# A minibinder for a Stappiaceae winged helix-turn-helix regulator

The target is a winged helix-turn-helix transcriptional regulator from Stappiaceae, or possibly one domain of it. Its site is an almost entirely helical surface that mixes acidic side chains with nonpolar patches.

Target sequence: MTLPPPNVGVTMLIVDLARMLRRRFEAALSDVETGLTVGEARTLFYVWRMPGQRQAVLADAMYVEPMTLVGYLDSLEKAGLIKRCPDPSDKRAKLIELMPEADPLLESISVALEGVRTKALEGVTGEDRATLEHLLQNMKDSLFLQSANGKGK

Starting binder, 93 residues: HSRDRGYSYFRIYFSFFARRGFSEEDLEELREVFEELFALERAAEDKERKIRLRAIRYELWDSLFAAFRSGDIERAREILREGREILERLLSQ

The binder lays its first helix across the target's Trp48 and the stretch from Asp103 to Val111, while its third helix runs from the target's Val111 to His134. All structures and outcomes here are a model's predictions, with nothing measured at the bench. Substitutions are always in the binder, and each design is built on, and compared with, the best design so far.

## The middle of helix 3 and the face of helix 1

The first design has lysine in place of Ala55 and phenylalanine in place of Tyr58, and it is far inferior by the score. Ala55 sits against the target's Gly126 and Glu127, while Tyr58 lies over Arg129, Ala130 and Glu133, hydrogen bonding to the last. The variant has no reliable docking position. Lysine may be too long for its space, and phenylalanine lacks the bonding hydroxyl, so either could be responsible.

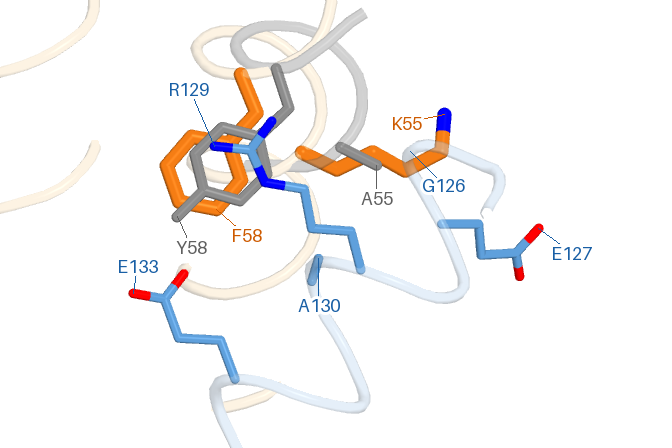
Phe58 and Lys55 near the target's Gly126, Glu127, Arg129, Ala130 and Glu133, with old side chains gray, new ones orange and target residues blue. Throughout, dashed lines are the polar contacts of just the one model drawn; the text counts only contacts that most of the models share.

Phenylalanine in place of Ser2, isoleucine in place of Phe16 and arginine in place of Tyr58 also give a far inferior design. Ser2, in the N-terminal loop, only grazes the target's Pro51, but Phe16 on helix 1 covers its Glu107 and Val111. The model cannot place this variant confidently, perhaps because two aromatic rings leave the interface at once.

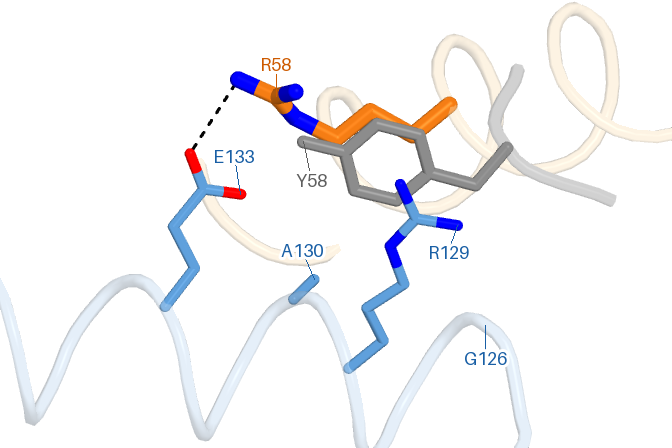
Arginine in place of Tyr58, with the target's Gly126, Arg129, Ala130 and Glu133.

With leucine in place of Arg3, methionine in place of Ile12 and leucine in place of Phe16, the design is inferior by the score. Arg3, in the loop, makes no lasting contact, whereas Ile12 on helix 1 nestles among the target's Trp48, Asp103, Leu106 and Glu107. Both helix replacements remain hydrophobic, yet the docking becomes uncertain, which suggests that shape matters here too.

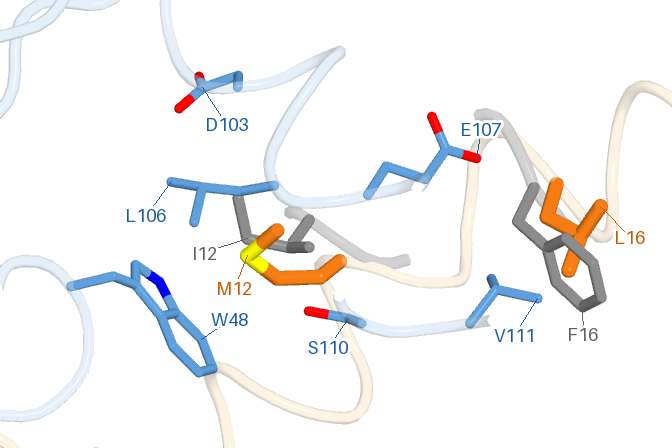
Met12 and Leu16 by the target's Trp48, Asp103, Leu106, Glu107, Ser110 and Val111.

Next come methionine in place of Arg19 and, again, lysine in place of Ala55. By the score, the pair is far inferior. Arg19 on helix 1 forms a salt bridge with the target's Glu107, which neutral methionine cannot reproduce, and no dependable complex emerges. Lysine at 55 is again a suspect, though it is never tested alone.

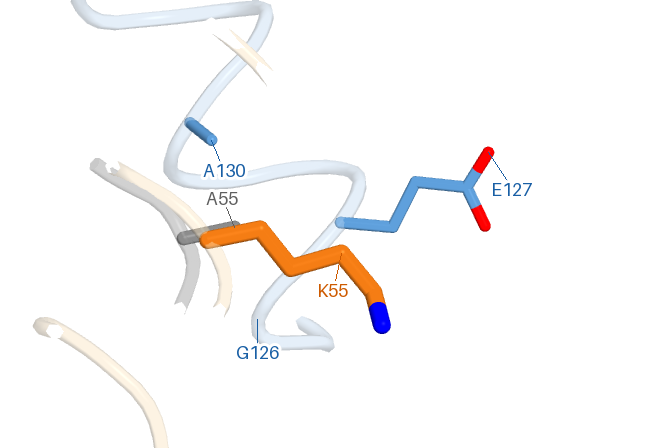
Lysine in place of Ala55, beside the target's Gly126, Glu127 and Ala130.

Serine in place of Lys47 and glycine in place of Ala55 make a design that is superior by the score. Lys47, early in helix 3, rests on the target's His134, a contact that serine gives up. Gly55 only brushes the target's Gly126, Glu127 and Ala130. Removing a methyl group may let the helices settle together, but thinner contacts do not themselves explain the gain. Both substitutions carry forward.

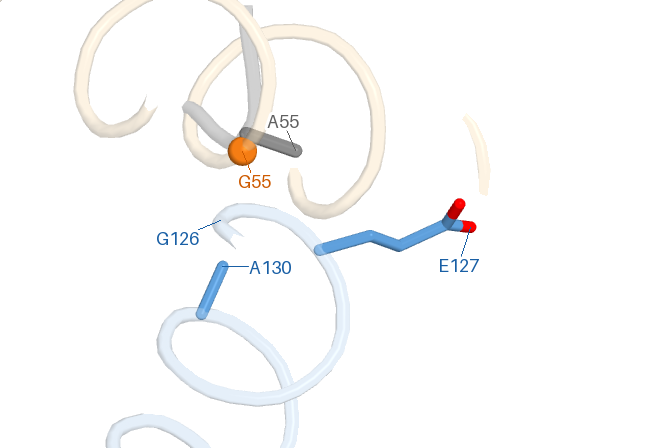
Glycine in place of Ala55, opposite the target's Gly126, Glu127 and Ala130.

## The binder's ends and the charged contacts

A design with phenylalanine in place of Tyr9 and glutamate in place of Gln93 is about level by the score. Either ring at loop position 9 leans on the target's Trp48, so the hydroxyl appears dispensable. The C-terminal residue has no steady partner in either form. Neither substitution is kept.

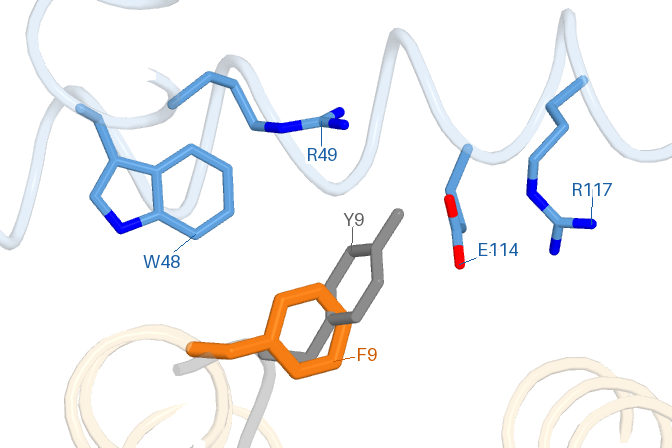
Phenylalanine in place of Tyr9, with the target's Trp48, Arg49, Glu114 and Arg117.

Putting asparagine in place of Ile51 and tyrosine in place of Arg54 yields an inferior design. On helix 3, Ile51 fits against the target's Ala130, Thr131 and His134, and Arg54 touches Ala130 while pairing with Glu133. The variant's position is unresolved, plausibly because it gives up both a hydrophobic contact and a salt bridge.

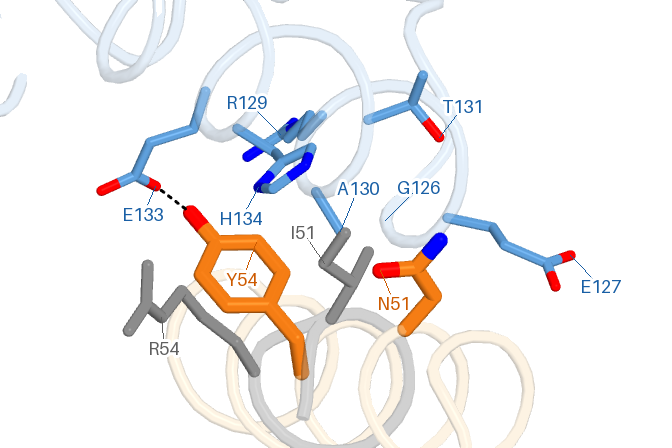
Asn51 and Tyr54 near the target's Ala130, Thr131, Glu133 and His134.

Arginine in place of Ser15, together with serine in place of Asp62, is superior by the score. On helix 1, Ser15 offers a hydrogen bond to the target's Glu107; arginine makes a salt bridge there and also lies along Asp103 and Pro104. On helix 3, Asp62 pairs with the target's Arg129 but sits close to the like-charged Glu114. Serine holds Arg129 by a hydrogen bond without that repulsion. Either change could help on this acidic surface, and both join the best design so far.

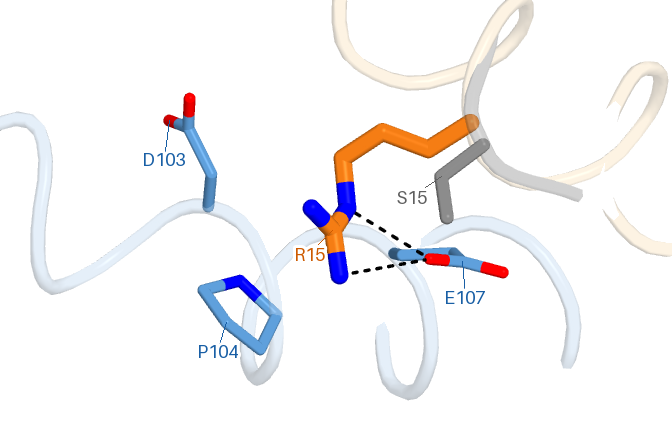
Arginine in place of Ser15, alongside the target's Asp103, Pro104 and Glu107.

## The N-terminal loop and the surface around the target's Gly126

The next design carries phenylalanine in place of Ser8, leucine in place of Tyr9 and histidine in place of Glu59. It proves far inferior. In the loop, Ser8 hydrogen bonds to the target's Trp48 and Tyr9 rests against it; on helix 3, Glu59 bonds to the backbone of the target's Gly126. With all three altered, the model finds no convincing arrangement, and the blame cannot be divided.

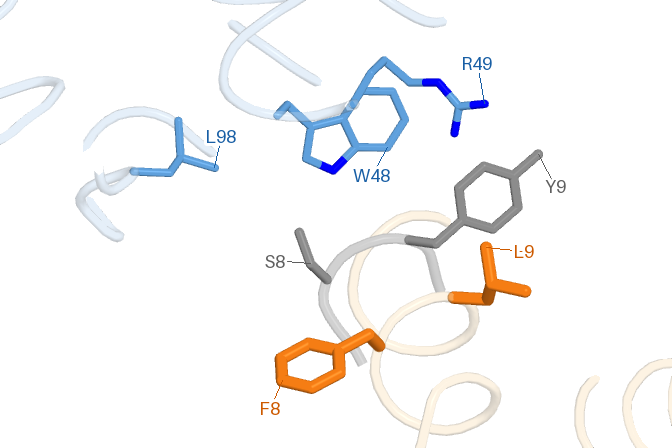
Phe8 and Leu9, laid onto the earlier design's pose, near the target's Trp48, Arg49 and Leu98.

Leucine in place of Arg52 and tyrosine in place of Glu59 are likewise far inferior by the score. Arg52 on helix 3 hardly reaches the target's Glu127, so the loss of confident docking may owe more to position 59. A ring there is probably a poor replacement for a carboxylate that accepts a backbone hydrogen bond.

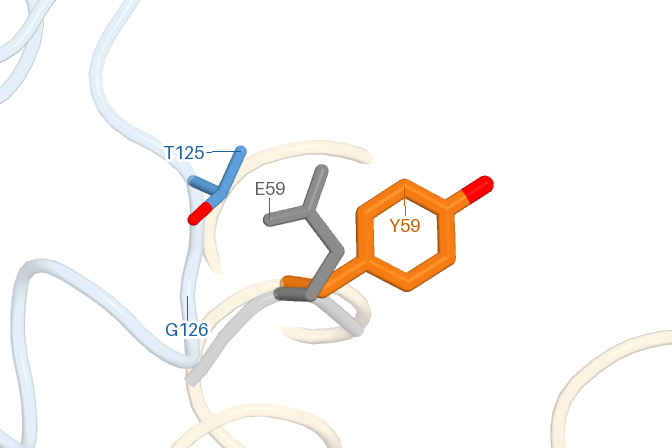
Tyrosine in place of Glu59, laid onto the earlier design's pose, by the target's Thr125 and Gly126.

For tyrosine in place of Arg52 with lysine in place of Tyr58, the outcome is again far inferior, with no trustworthy pose. Lysine could in principle pair with the target's Glu133, but it lacks the flat ring that covers Arg129 and Ala130. Every replacement of Tyr58 accompanies a large drop, although always with other substitutions.

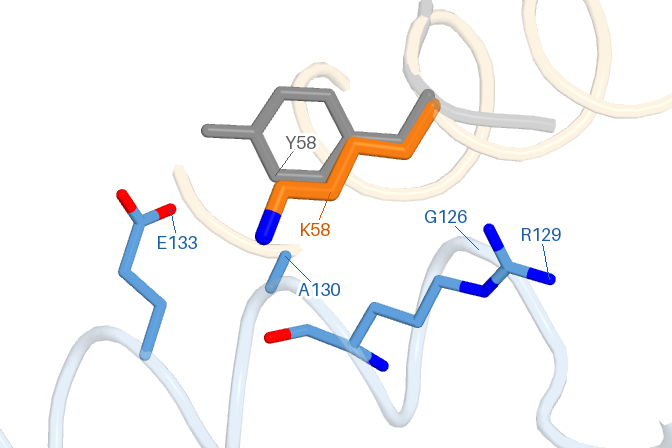
Lysine in place of Tyr58, laid onto the earlier design's pose, with the target's Gly126, Arg129, Ala130 and Glu133.

## The patch around the target's Val111

With serine in place of Phe16 and leucine in place of Phe65, the design is far inferior by the score. The two rings, one from each helix, share the target's Val111, and neither replacement reaches it. Ser16 makes only a backbone hydrogen bond to the target's Glu107, and Leu65 retains only Glu114. The binder's Tyr9 also leaves Trp48, and its Trp61 loses a hydrogen bond to Glu114, suggesting that the rings help seat the wider interface.

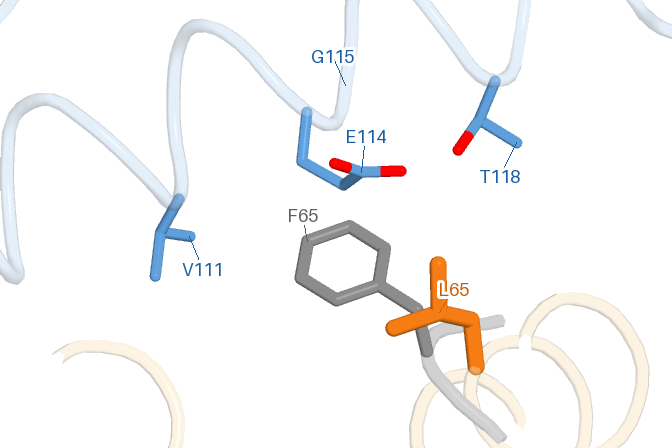
Leucine in place of Phe65, near the target's Val111, Glu114, Gly115 and Thr118.

Tyrosine in place of Phe16, on its own, is superior by the score and carries forward. The ring covers the target's Glu107 and Val111 as before. A hydroxyl may suit this partly polar surface, but no new contact at this position accounts for the gain.

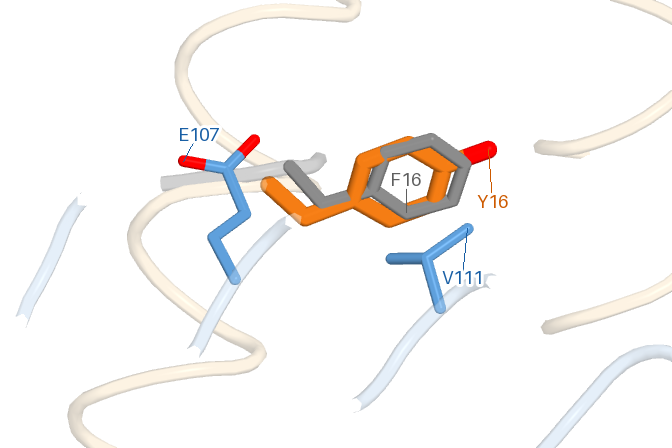
Tyrosine in place of Phe16, with the target's Glu107 and Val111.

## The start of helix 1 and the length of helix 3

Proline in place of Ile12 and leucine in place of Ser47 produce a far inferior design. Ser47 has no stable contact to lose, whereas Ile12 fills the space by the target's Trp48 and Leu106. The docking is again uncertain. Proline is smaller and lacks a backbone amide hydrogen, so it may both weaken the packing and disturb helix 1.

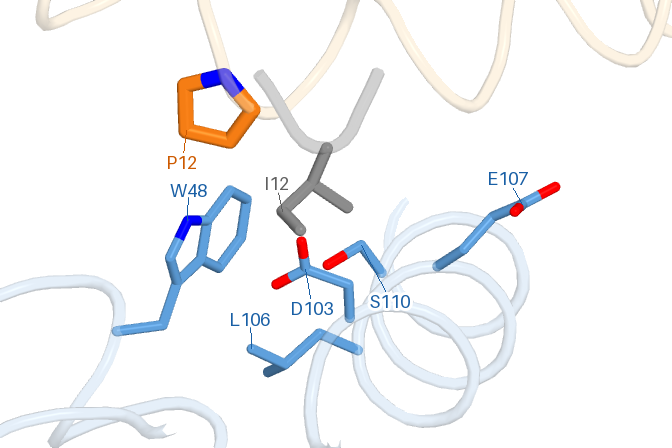
Proline in place of Ile12, laid onto the earlier design's pose, among the target's Trp48, Asp103, Leu106, Glu107 and Ser110.

Leucine in place of Ser47 returns, now with aspartate in place of Glu59 and asparagine in place of Ala66, and this design is superior by the score. Leu47 restores packing against the target's His134, which points to proline as the previous design's problem. The shorter Asp59 keeps the hydrogen bond to the target's Gly126 backbone while shedding the packing there. Asn66, farther along helix 3, just reaches the target's Thr118, which alanine does not steadily touch. All three are kept, and their contributions cannot be separated.

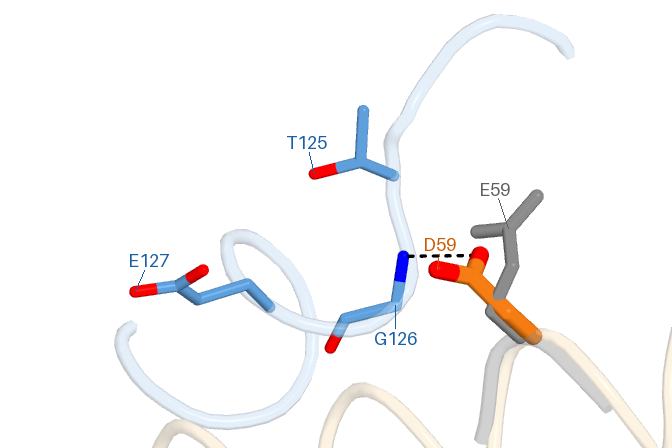
Aspartate in place of Glu59, beside the target's Thr125, Gly126 and Glu127.

## The whole interface

That design is the best overall, far superior to the start by the score and with a confidently predicted interface. It differs from the start in having Arg15, Tyr16, Leu47, Gly55, Asp59, Ser62 and Asn66.

Final binder: HSRDRGYSYFRIYFRYFARRGFSEEDLEELREVFEELFALERAAEDLERKIRLRGIRYDLWSSLFNAFRSGDIERAREILREGREILERLLSQ

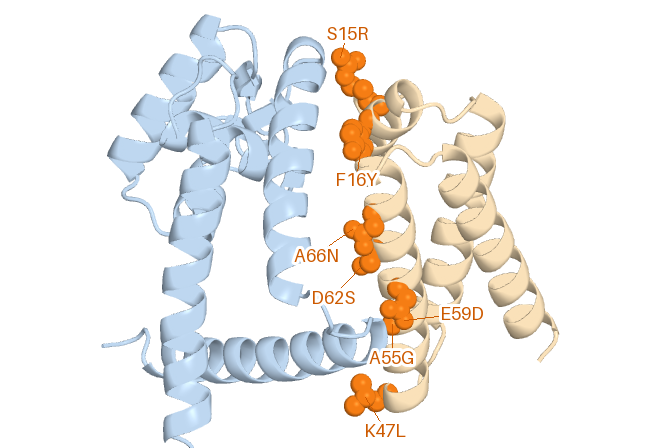
The final complex, with the target pale blue, the binder pale orange and side chains that differ from the start as orange spheres.

In and just before helix 1, the predictions favor a ring at 9 and isoleucine at 12 against the target's Trp48, with arginines at 11, 15 and 19 facing its Asp103 and Glu107. Tyrosine at 16 and phenylalanine at 65 cover the target's Val111, while the binder's Tyr13 and Trp61, both untested, hydrogen bond to Glu114.

Along helix 3, they favor hydrophobic side chains at 47 and 51 by the target's His134, and Arg54 and Tyr58 to engage its Glu133. Position 55 does best very small, 59 as a carboxylate for the target's Gly126 backbone, and 62 as a neutral partner for its Arg129.

They argue against lysine at 55, rings at 59, proline at 12, and giving up the aromatics at 16, 58 or 65. Most of this advice rests on combined substitutions; only the preference for tyrosine over phenylalanine at 16 is isolated.